Design review of a minibinder against a DUF951 protein

The target is a DUF951 domain-containing protein from Bacillota, or possibly one domain of it. The site comprises its lysine-rich N-terminal strand and a sheet surface mixing hydrophobic and charged residues.

Target sequence: MLLKRKKNKSGGENSMADFIRYHTGDTVQLKKAHPCGSDEWEVMRTGVDFIIICKGCGHRVMVPRPKFEKSVKKILQRAEKES

Starting binder, 94 residues: NDSVILEFDRLYEENGRGAYLRKLEYDEETDEFLFGFVTPEYPEDTGMGPLFIFSRNEIRTKEDALKAMRYLRRKTGADMSEIEEAIIDFLLNL

Computed backbone of the complex, before any changes:
Amino acid sequence: MLLKRKKNKSGGENSMADFIRYHTGDTVQLKKAHPCGSDEWEVMRTGVDFIIICKGCGHRVMVPRPKFEKSVKKILQRAEKES
Amino acid sequence: NDSVILEFDRLYEENGRGAYLRKLEYDEETDEFLFGFVTPEYPEDTGMGPLFIFSRNEIRTKEDALKAMRYLRRKTGADMSEIEEAIIDFLLNL
Repeated sequence: MLLKRKKNKSGGENSMADFIRYHTGDTVQLKKAHPCGSDEWEVMRTGVDFIIICKGCGHRVMVPRPKFEKSVKKILQRAEKES
Repeated sequence: NDSVILEFDRLYEENGRGAYLRKLEYDEETDEFLFGFVTPEYPEDTGMGPLFIFSRNEIRTKEDALKAMRYLRRKTGADMSEIEEAIIDFLLNL
């Protein structure tokens, strides 16, 4: 078992953001439904790991960014922030 | 906004061996510990799993840490015994 203790740096912010940029407050539909039957999730934290909340049951989930991005079917609603 | 992270090698959890702790993070802004698990009810290849959050105030002693880990094992089925000392050290030595 390898354990790594490290400081989390504000990553790579916007250099790759122009592909698909997710923000706190966005609502997304995932390709597979949560066991509760809902496939709609709200983004609560972005970064190297996303924290998302199932809108059907309120469970919080942590997921690595690359896996989250592969799991998204579409963005249903953007948080209220432009430009 | 620095966060301290303890990540675990996936060698411990492969091929549907059940639940495991993937990441333990301390969030300096909220003063909270975040326990991210992988569990069988989520697609295995997603890294997705339930998140449990404890305020640092909830975990001040070794006894507090052990109680939290027993609760988490009950909720997730994850056996953290092999990494218990590392977890306790992380929780108590910020």

Initially, the binder's first strand pairs with target Lys4 and Lys6, and its fourth with target Arg60 and Met62. All structures and outcomes here come from computational prediction, without experimental confirmation. Each mutant is compared with the reference, the leading design at that point.

1. E41Y with P50D is predicted to be tolerated, leaving the reference unchanged. Binder Asp50 hydrogen-bonds to target His59, whereas proline only grazed target Arg60. Loop residue 41 loses its contact with target Pro35, so gains and losses may cancel.

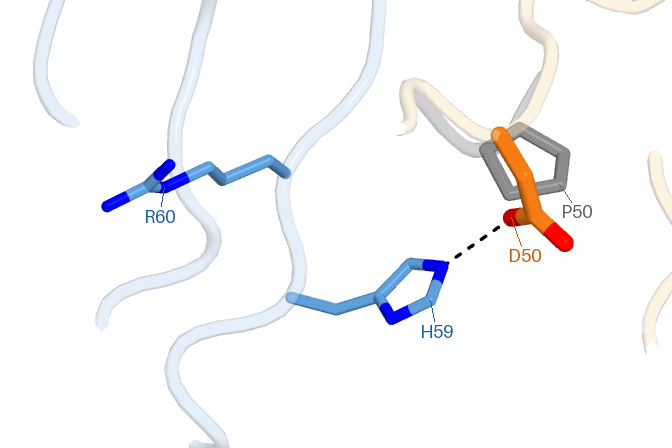
P50D near target His59 and Arg60, with the old side chain gray, the new one orange and target residues blue. Here and below, any dashes link polar atoms that lie close in one sampled model; the text counts only contacts that most of the models share.

2. E7P with F90L is predicted to be damaging, and the mutant cannot be placed reliably. Binder Glu7 made a backbone hydrogen bond with target Lys4 and a salt bridge with Lys6. Proline lacks both charge and an amide hydrogen, plausibly disrupting the pairing. Helical Phe90 had no lasting target contact but could matter to the binder's fold.

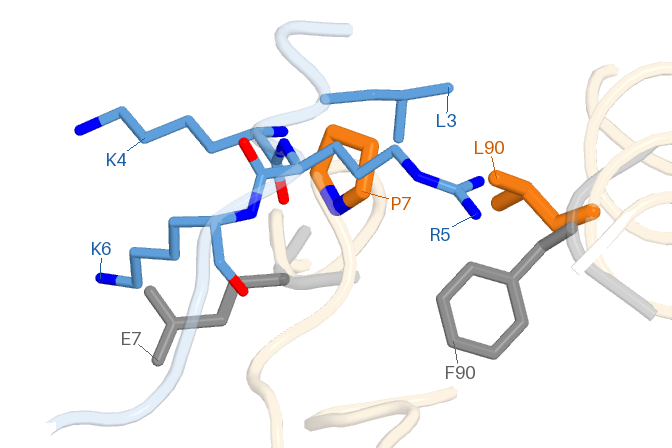
E7P and F90L laid onto the earlier pose, with target Leu3, Lys4, Arg5 and Lys6.

3. D2Y with I5T is predicted to be advantageous, and this mutant becomes the reference. Binder Tyr2 trades a salt bridge to target Lys7 for packing against Lys9. Thr5 keeps the backbone bond to target Lys6 and adds a hydrogen bond to Asn8, which isoleucine's side chain cannot make. Binder Asn1 also pairs with target Ser10, suggesting that longer strand pairing helps.

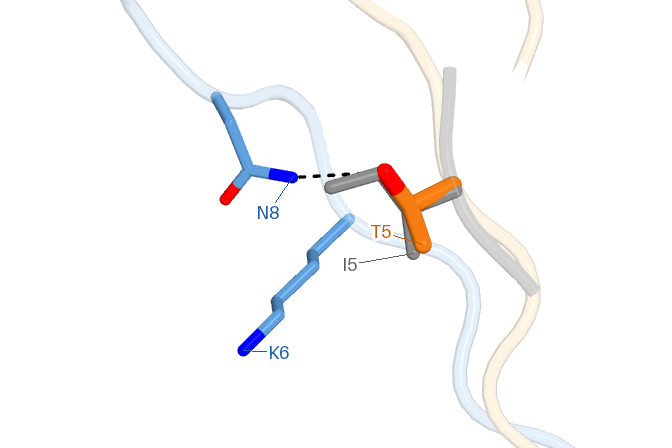
I5T with target Lys6 and Asn8.

4. Y2D with L51A is predicted to be severely damaging. Restored binder Asp2 touches target Lys7 instead of Lys9. On the fourth strand, Ala51 retains its contacts with target Arg60, Val61 and Met62 but no longer reaches Ile51. Thinner hydrophobic packing is a likely cost, although the reversion may contribute.

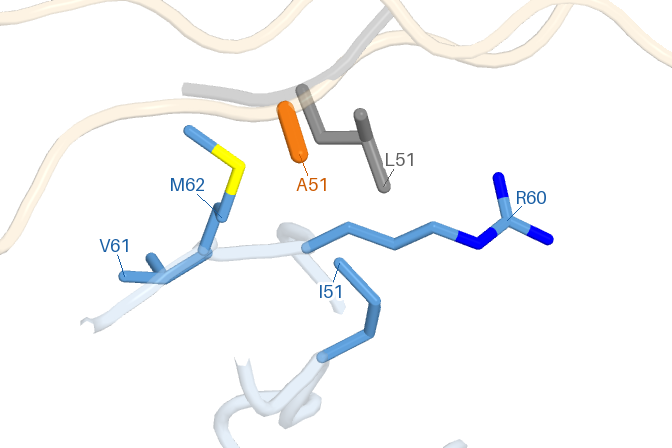
L51A with target Ile51, Arg60, Val61 and Met62.

5. The prediction for E7D with R22V is severe damage, with no dependable binding mode. Aspartate shortens the binder side chain that reached target Lys6. On the second strand, valine removes the charge that paired with target Asp49 and shrinks a contact with Pro64. Either could be responsible.

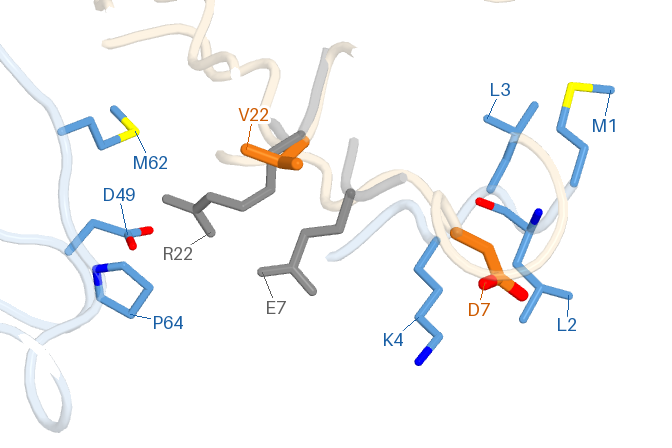
E7D and R22V laid onto the earlier pose, with target residues including Lys4, Asp49 and Pro64.

6. T5V with E7I is predicted to be severely damaging, and its placement is uncertain. Both residues suit a strand, but valine lacks threonine's hydroxyl for target Asn8, and isoleucine cannot form a salt bridge with target Lys6. Strand preference alone seems insufficient.

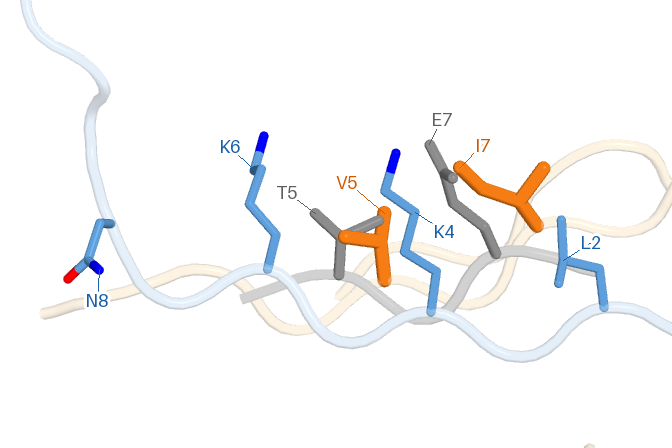
E7I and T5V with target Leu2, Lys4, Lys6 and Asn8.

7. Combining Y2E and D9V is predicted to be severely damaging. No convincing complex emerges. The binder gives up the ring that lay against target Lys9 and changes the loop residue touching target Leu2. Adding an acid near the target's lysines is apparently not enough to compensate.

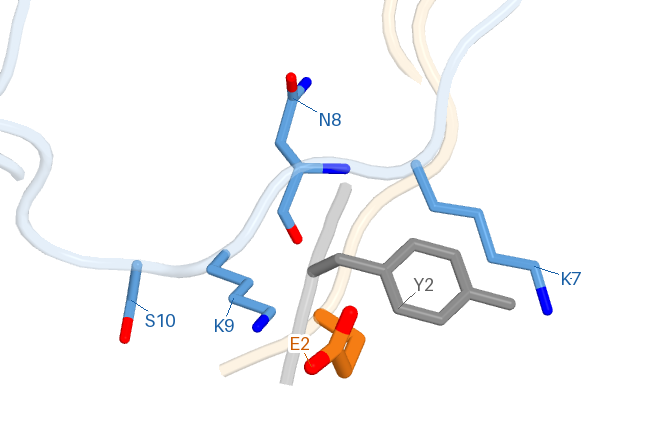
Y2E with target Lys7, Asn8, Lys9 and Ser10.

8. V4I with E25K is predicted to be severely damaging, leaving the pose unresolved. Binder Val4 only skimmed target Lys6, while second-strand Glu25 formed a salt bridge with target Arg45. Lysine could turn that attraction into repulsion, even with target Asp49 nearby.

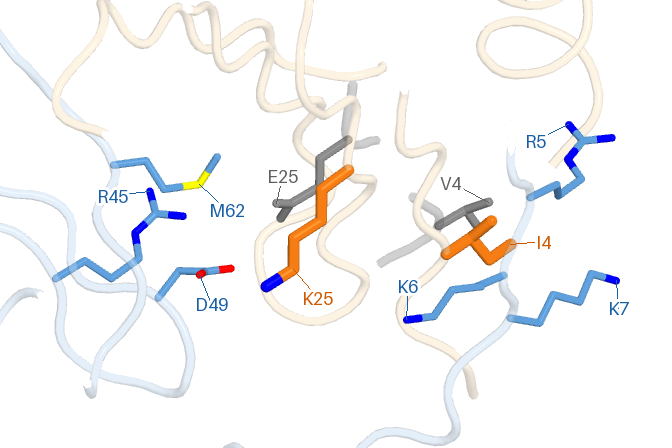
E25K and V4I with target residues including Lys6, Arg45 and Asp49.

9. G36A with P50R is predicted to be advantageous, and both edits enter the reference. Third-strand Ala36 adds a methyl group against target Met62, which glycine hardly reached. Binder Arg50 and Tyr42 both gain hydrogen bonds to target His59, and binder Asp27 pairs with target Arg45. These gains seem to outweigh binder Arg22's lost contacts.

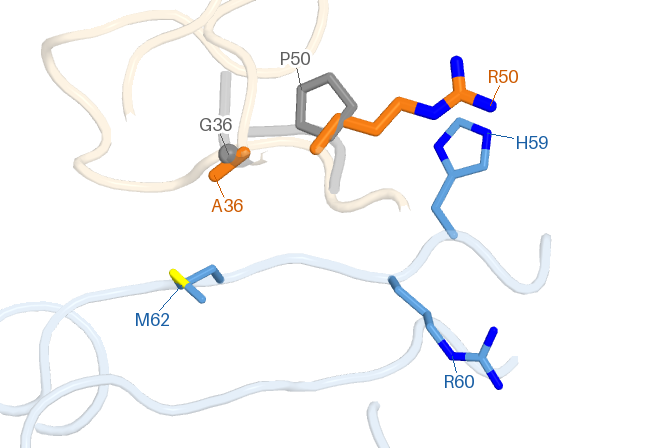
P50R and G36A with target His59, Arg60 and Met62.

10. Severe damage is predicted for T5V with R50D, which yields no trustworthy pose. The edits replace the binder's hydrogen-bonding partners for target Asn8 and His59. Asp50 reached His59 in the tolerated first mutant, so suspicion leans toward Val5, though the background differs.

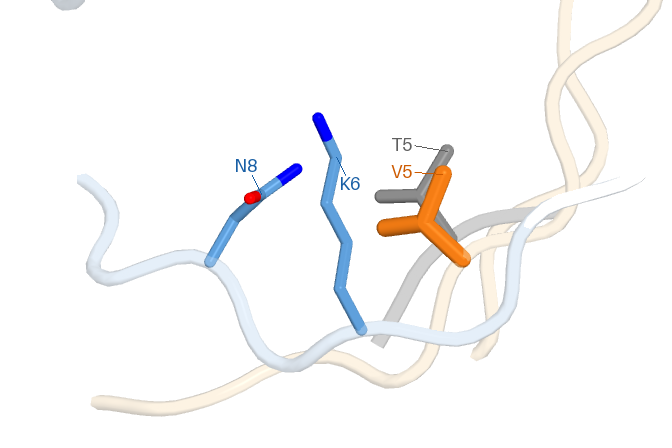
T5V with target Lys6 and Asn8.

11. E7Q with Y42H is predicted to be damaging. Binder Gln7 fails to maintain glutamate's backbone bond to target Lys4. Loop His42 still touches target His34, His59 and Val61, but neither it nor binder Arg50 hydrogen-bonds to His59. Both paired regions appear to loosen.

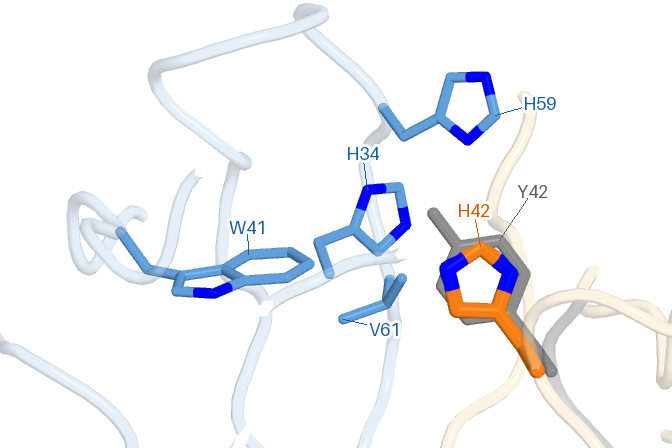
Y42H with target His34, Trp41, His59 and Val61.

12. V4E with T46D is predicted to be damaging. Both binder positions previously made only marginal contact. Strand Glu4 now forms a salt bridge with target Arg5, and loop Asp46 with target Lys32. The added contacts do not explain the decline.

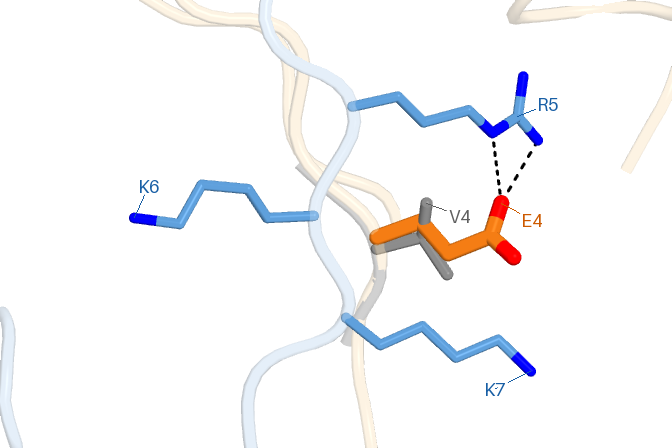
V4E with target Arg5, Lys6 and Lys7.

13. K23Y with A36S is predicted to be severely damaging. Second-strand Tyr23 loses lysine's salt bridge to target Asp49, and polar Ser36 loses alanine's contact with target Met62. The binder shifts and its first strand pairs in a different register, suggesting that these sheet contacts help position it.

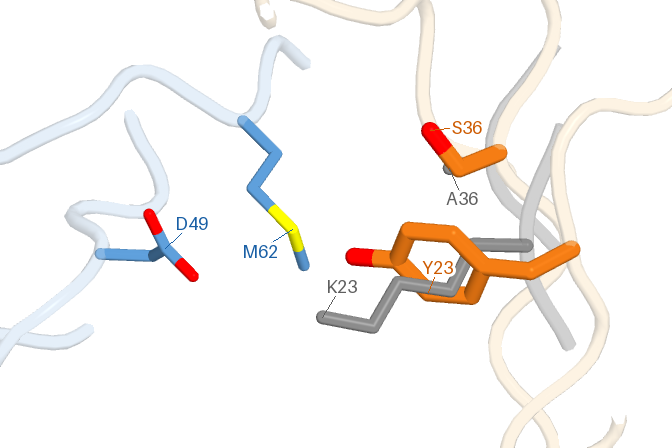
K23Y and A36S with target Asp49 and Met62.

14. D9I with L34W is predicted to be severely damaging. Binder Ile9 turns a faint contact with target Leu2 into packing and a backbone bond. Third-strand Trp34 keeps leucine's contact with target Met62 and adds Ile51. Strain from the larger ring is possible, but the contacts leave the result unexplained.

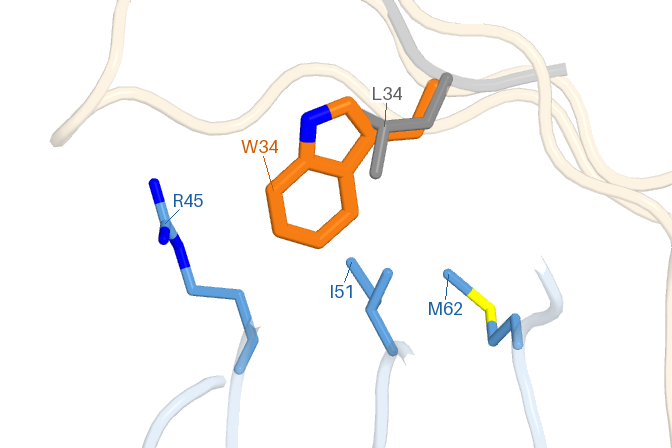
L34W with target Arg45, Ile51 and Met62.

15. For Y2W with G47L, the prediction is severe damage and no reliable docking. Tryptophan enlarges the binder ring lying against target Lys7 and Lys9. Loop Gly47 sat close to target Met62, Val63, Pro64 and Lys67, where a side chain may crowd the interface or distort the loop.

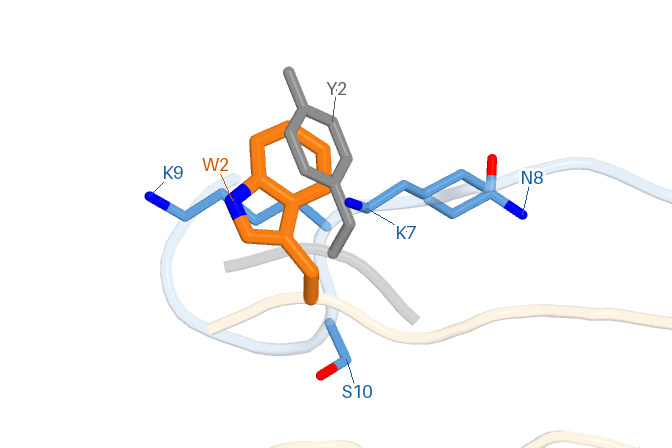
Y2W with target Lys7, Asn8, Lys9 and Ser10.

16. S3T with G47V is predicted to be severely damaging. Binder Thr3 keeps serine's backbone pairing with target Asn8 and adds contact with Ser10. Val47 presses against target Pro64 and Lys67, while binder Leu34 loses target Met62. Both Gly47 replacements accompany large declines, hinting that the loop needs glycine's small size or flexibility.

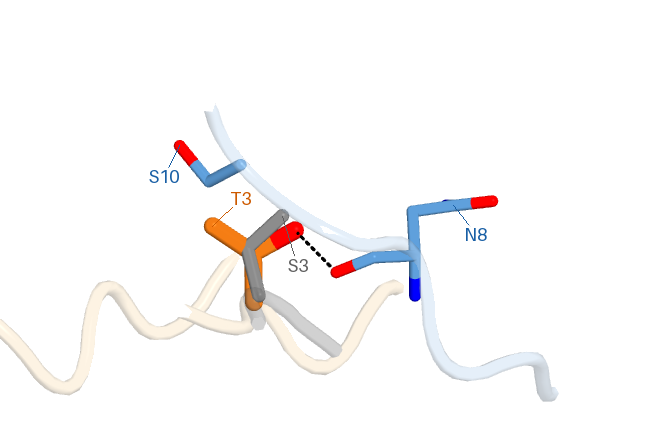
S3T with target Asn8 and Ser10.

17. E7L with A36Y is predicted to be severely damaging, without a credible pose. Leucine removes the binder's acid beside target Lys4 and Lys6, and tyrosine may overfill the space where alanine met target Met62.

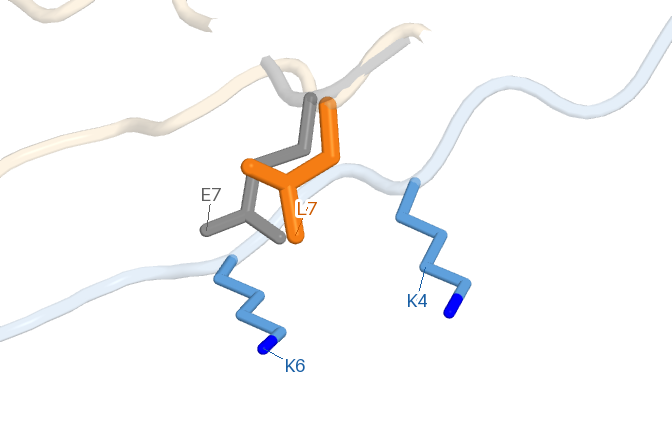
E7L laid onto the earlier pose, with target Lys4 and Lys6.

18. L6I with G49L is predicted to be highly advantageous, and the reference takes both edits. Binder residue 6 switches its packing from target Arg5 to Leu3, a more hydrophobic partner. Leu49 keeps glycine's backbone bond to target Met62 without adding contacts. Both edits may stiffen their pairing strands, but the contacts alone do not explain so large a gain.

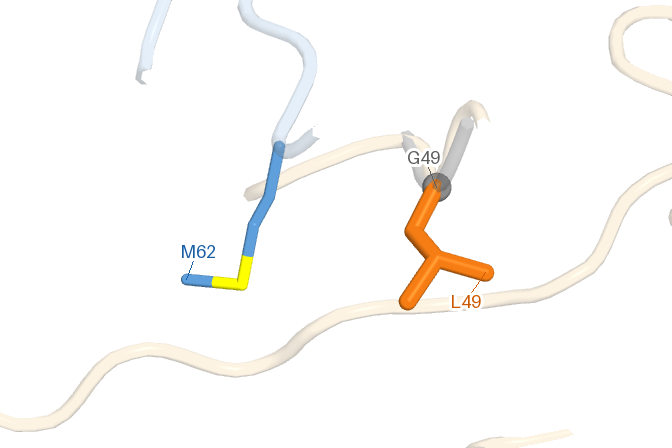
G49L with target Met62.

19. D27N with L51V is predicted to be damaging. Neutral Asn27, on the binder's second strand, loses the salt bridge to target Arg45. Binder Val51 keeps its backbone bond to target Arg60 but, like alanine earlier, falls short of target Ile51, suggesting that leucine's length matters.

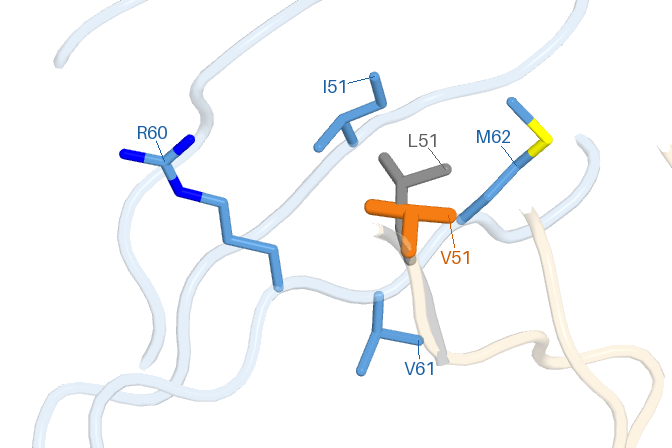
L51V with target Ile51, Arg60, Val61 and Met62.

Mutant 18 is the best design overall, carrying D2Y, I5T, L6I, G36A, G49L and P50R. It is predicted to be far better than the start, with a confidently modelled interface.

Final binder: NYSVTIEFDRLYEENGRGAYLRKLEYDEETDEFLFAFVTPEYPEDTGMLRLFIFSRNEIRTKEDALKAMRYLRRKTGADMSEIEEAIIDFLLNL

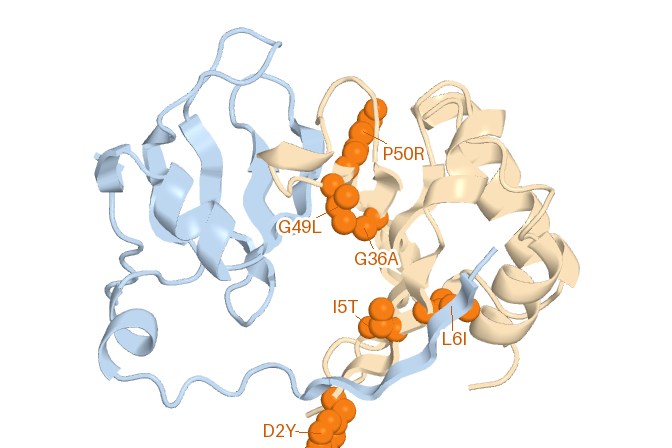
The final complex, with the target pale blue, the binder pale orange and side chains that differ from the start as orange spheres.

The predictions favor a binder that pairs with two target strands, though edits always came in twos and individual preferences remain inferences. Along the target's N-terminal strand, they favor binder Tyr2 against Lys7, a hydroxyl at position 5 for Asn8, isoleucine at 6 against Leu3, and glutamate at 7 for Lys6. Every mutant replacing Glu7 fares worse.

On the sheet, they favor leucines at binder positions 49 and 51, the latter reaching target Ile51, with a small alanine at 36 near target Met62. Binder Tyr42 and Arg50 supply hydrogen bonds to target His59. Binder Lys23 complements target Asp49, and acids at binder positions 25 and 27 suit target Arg45.

The predictions disfavor removing those charges, shortening binder Leu51, placing large rings at binder positions 34 or 36, and replacing binder Gly47 with a branched side chain. Extra contacts alone do not reliably improve the modelled design.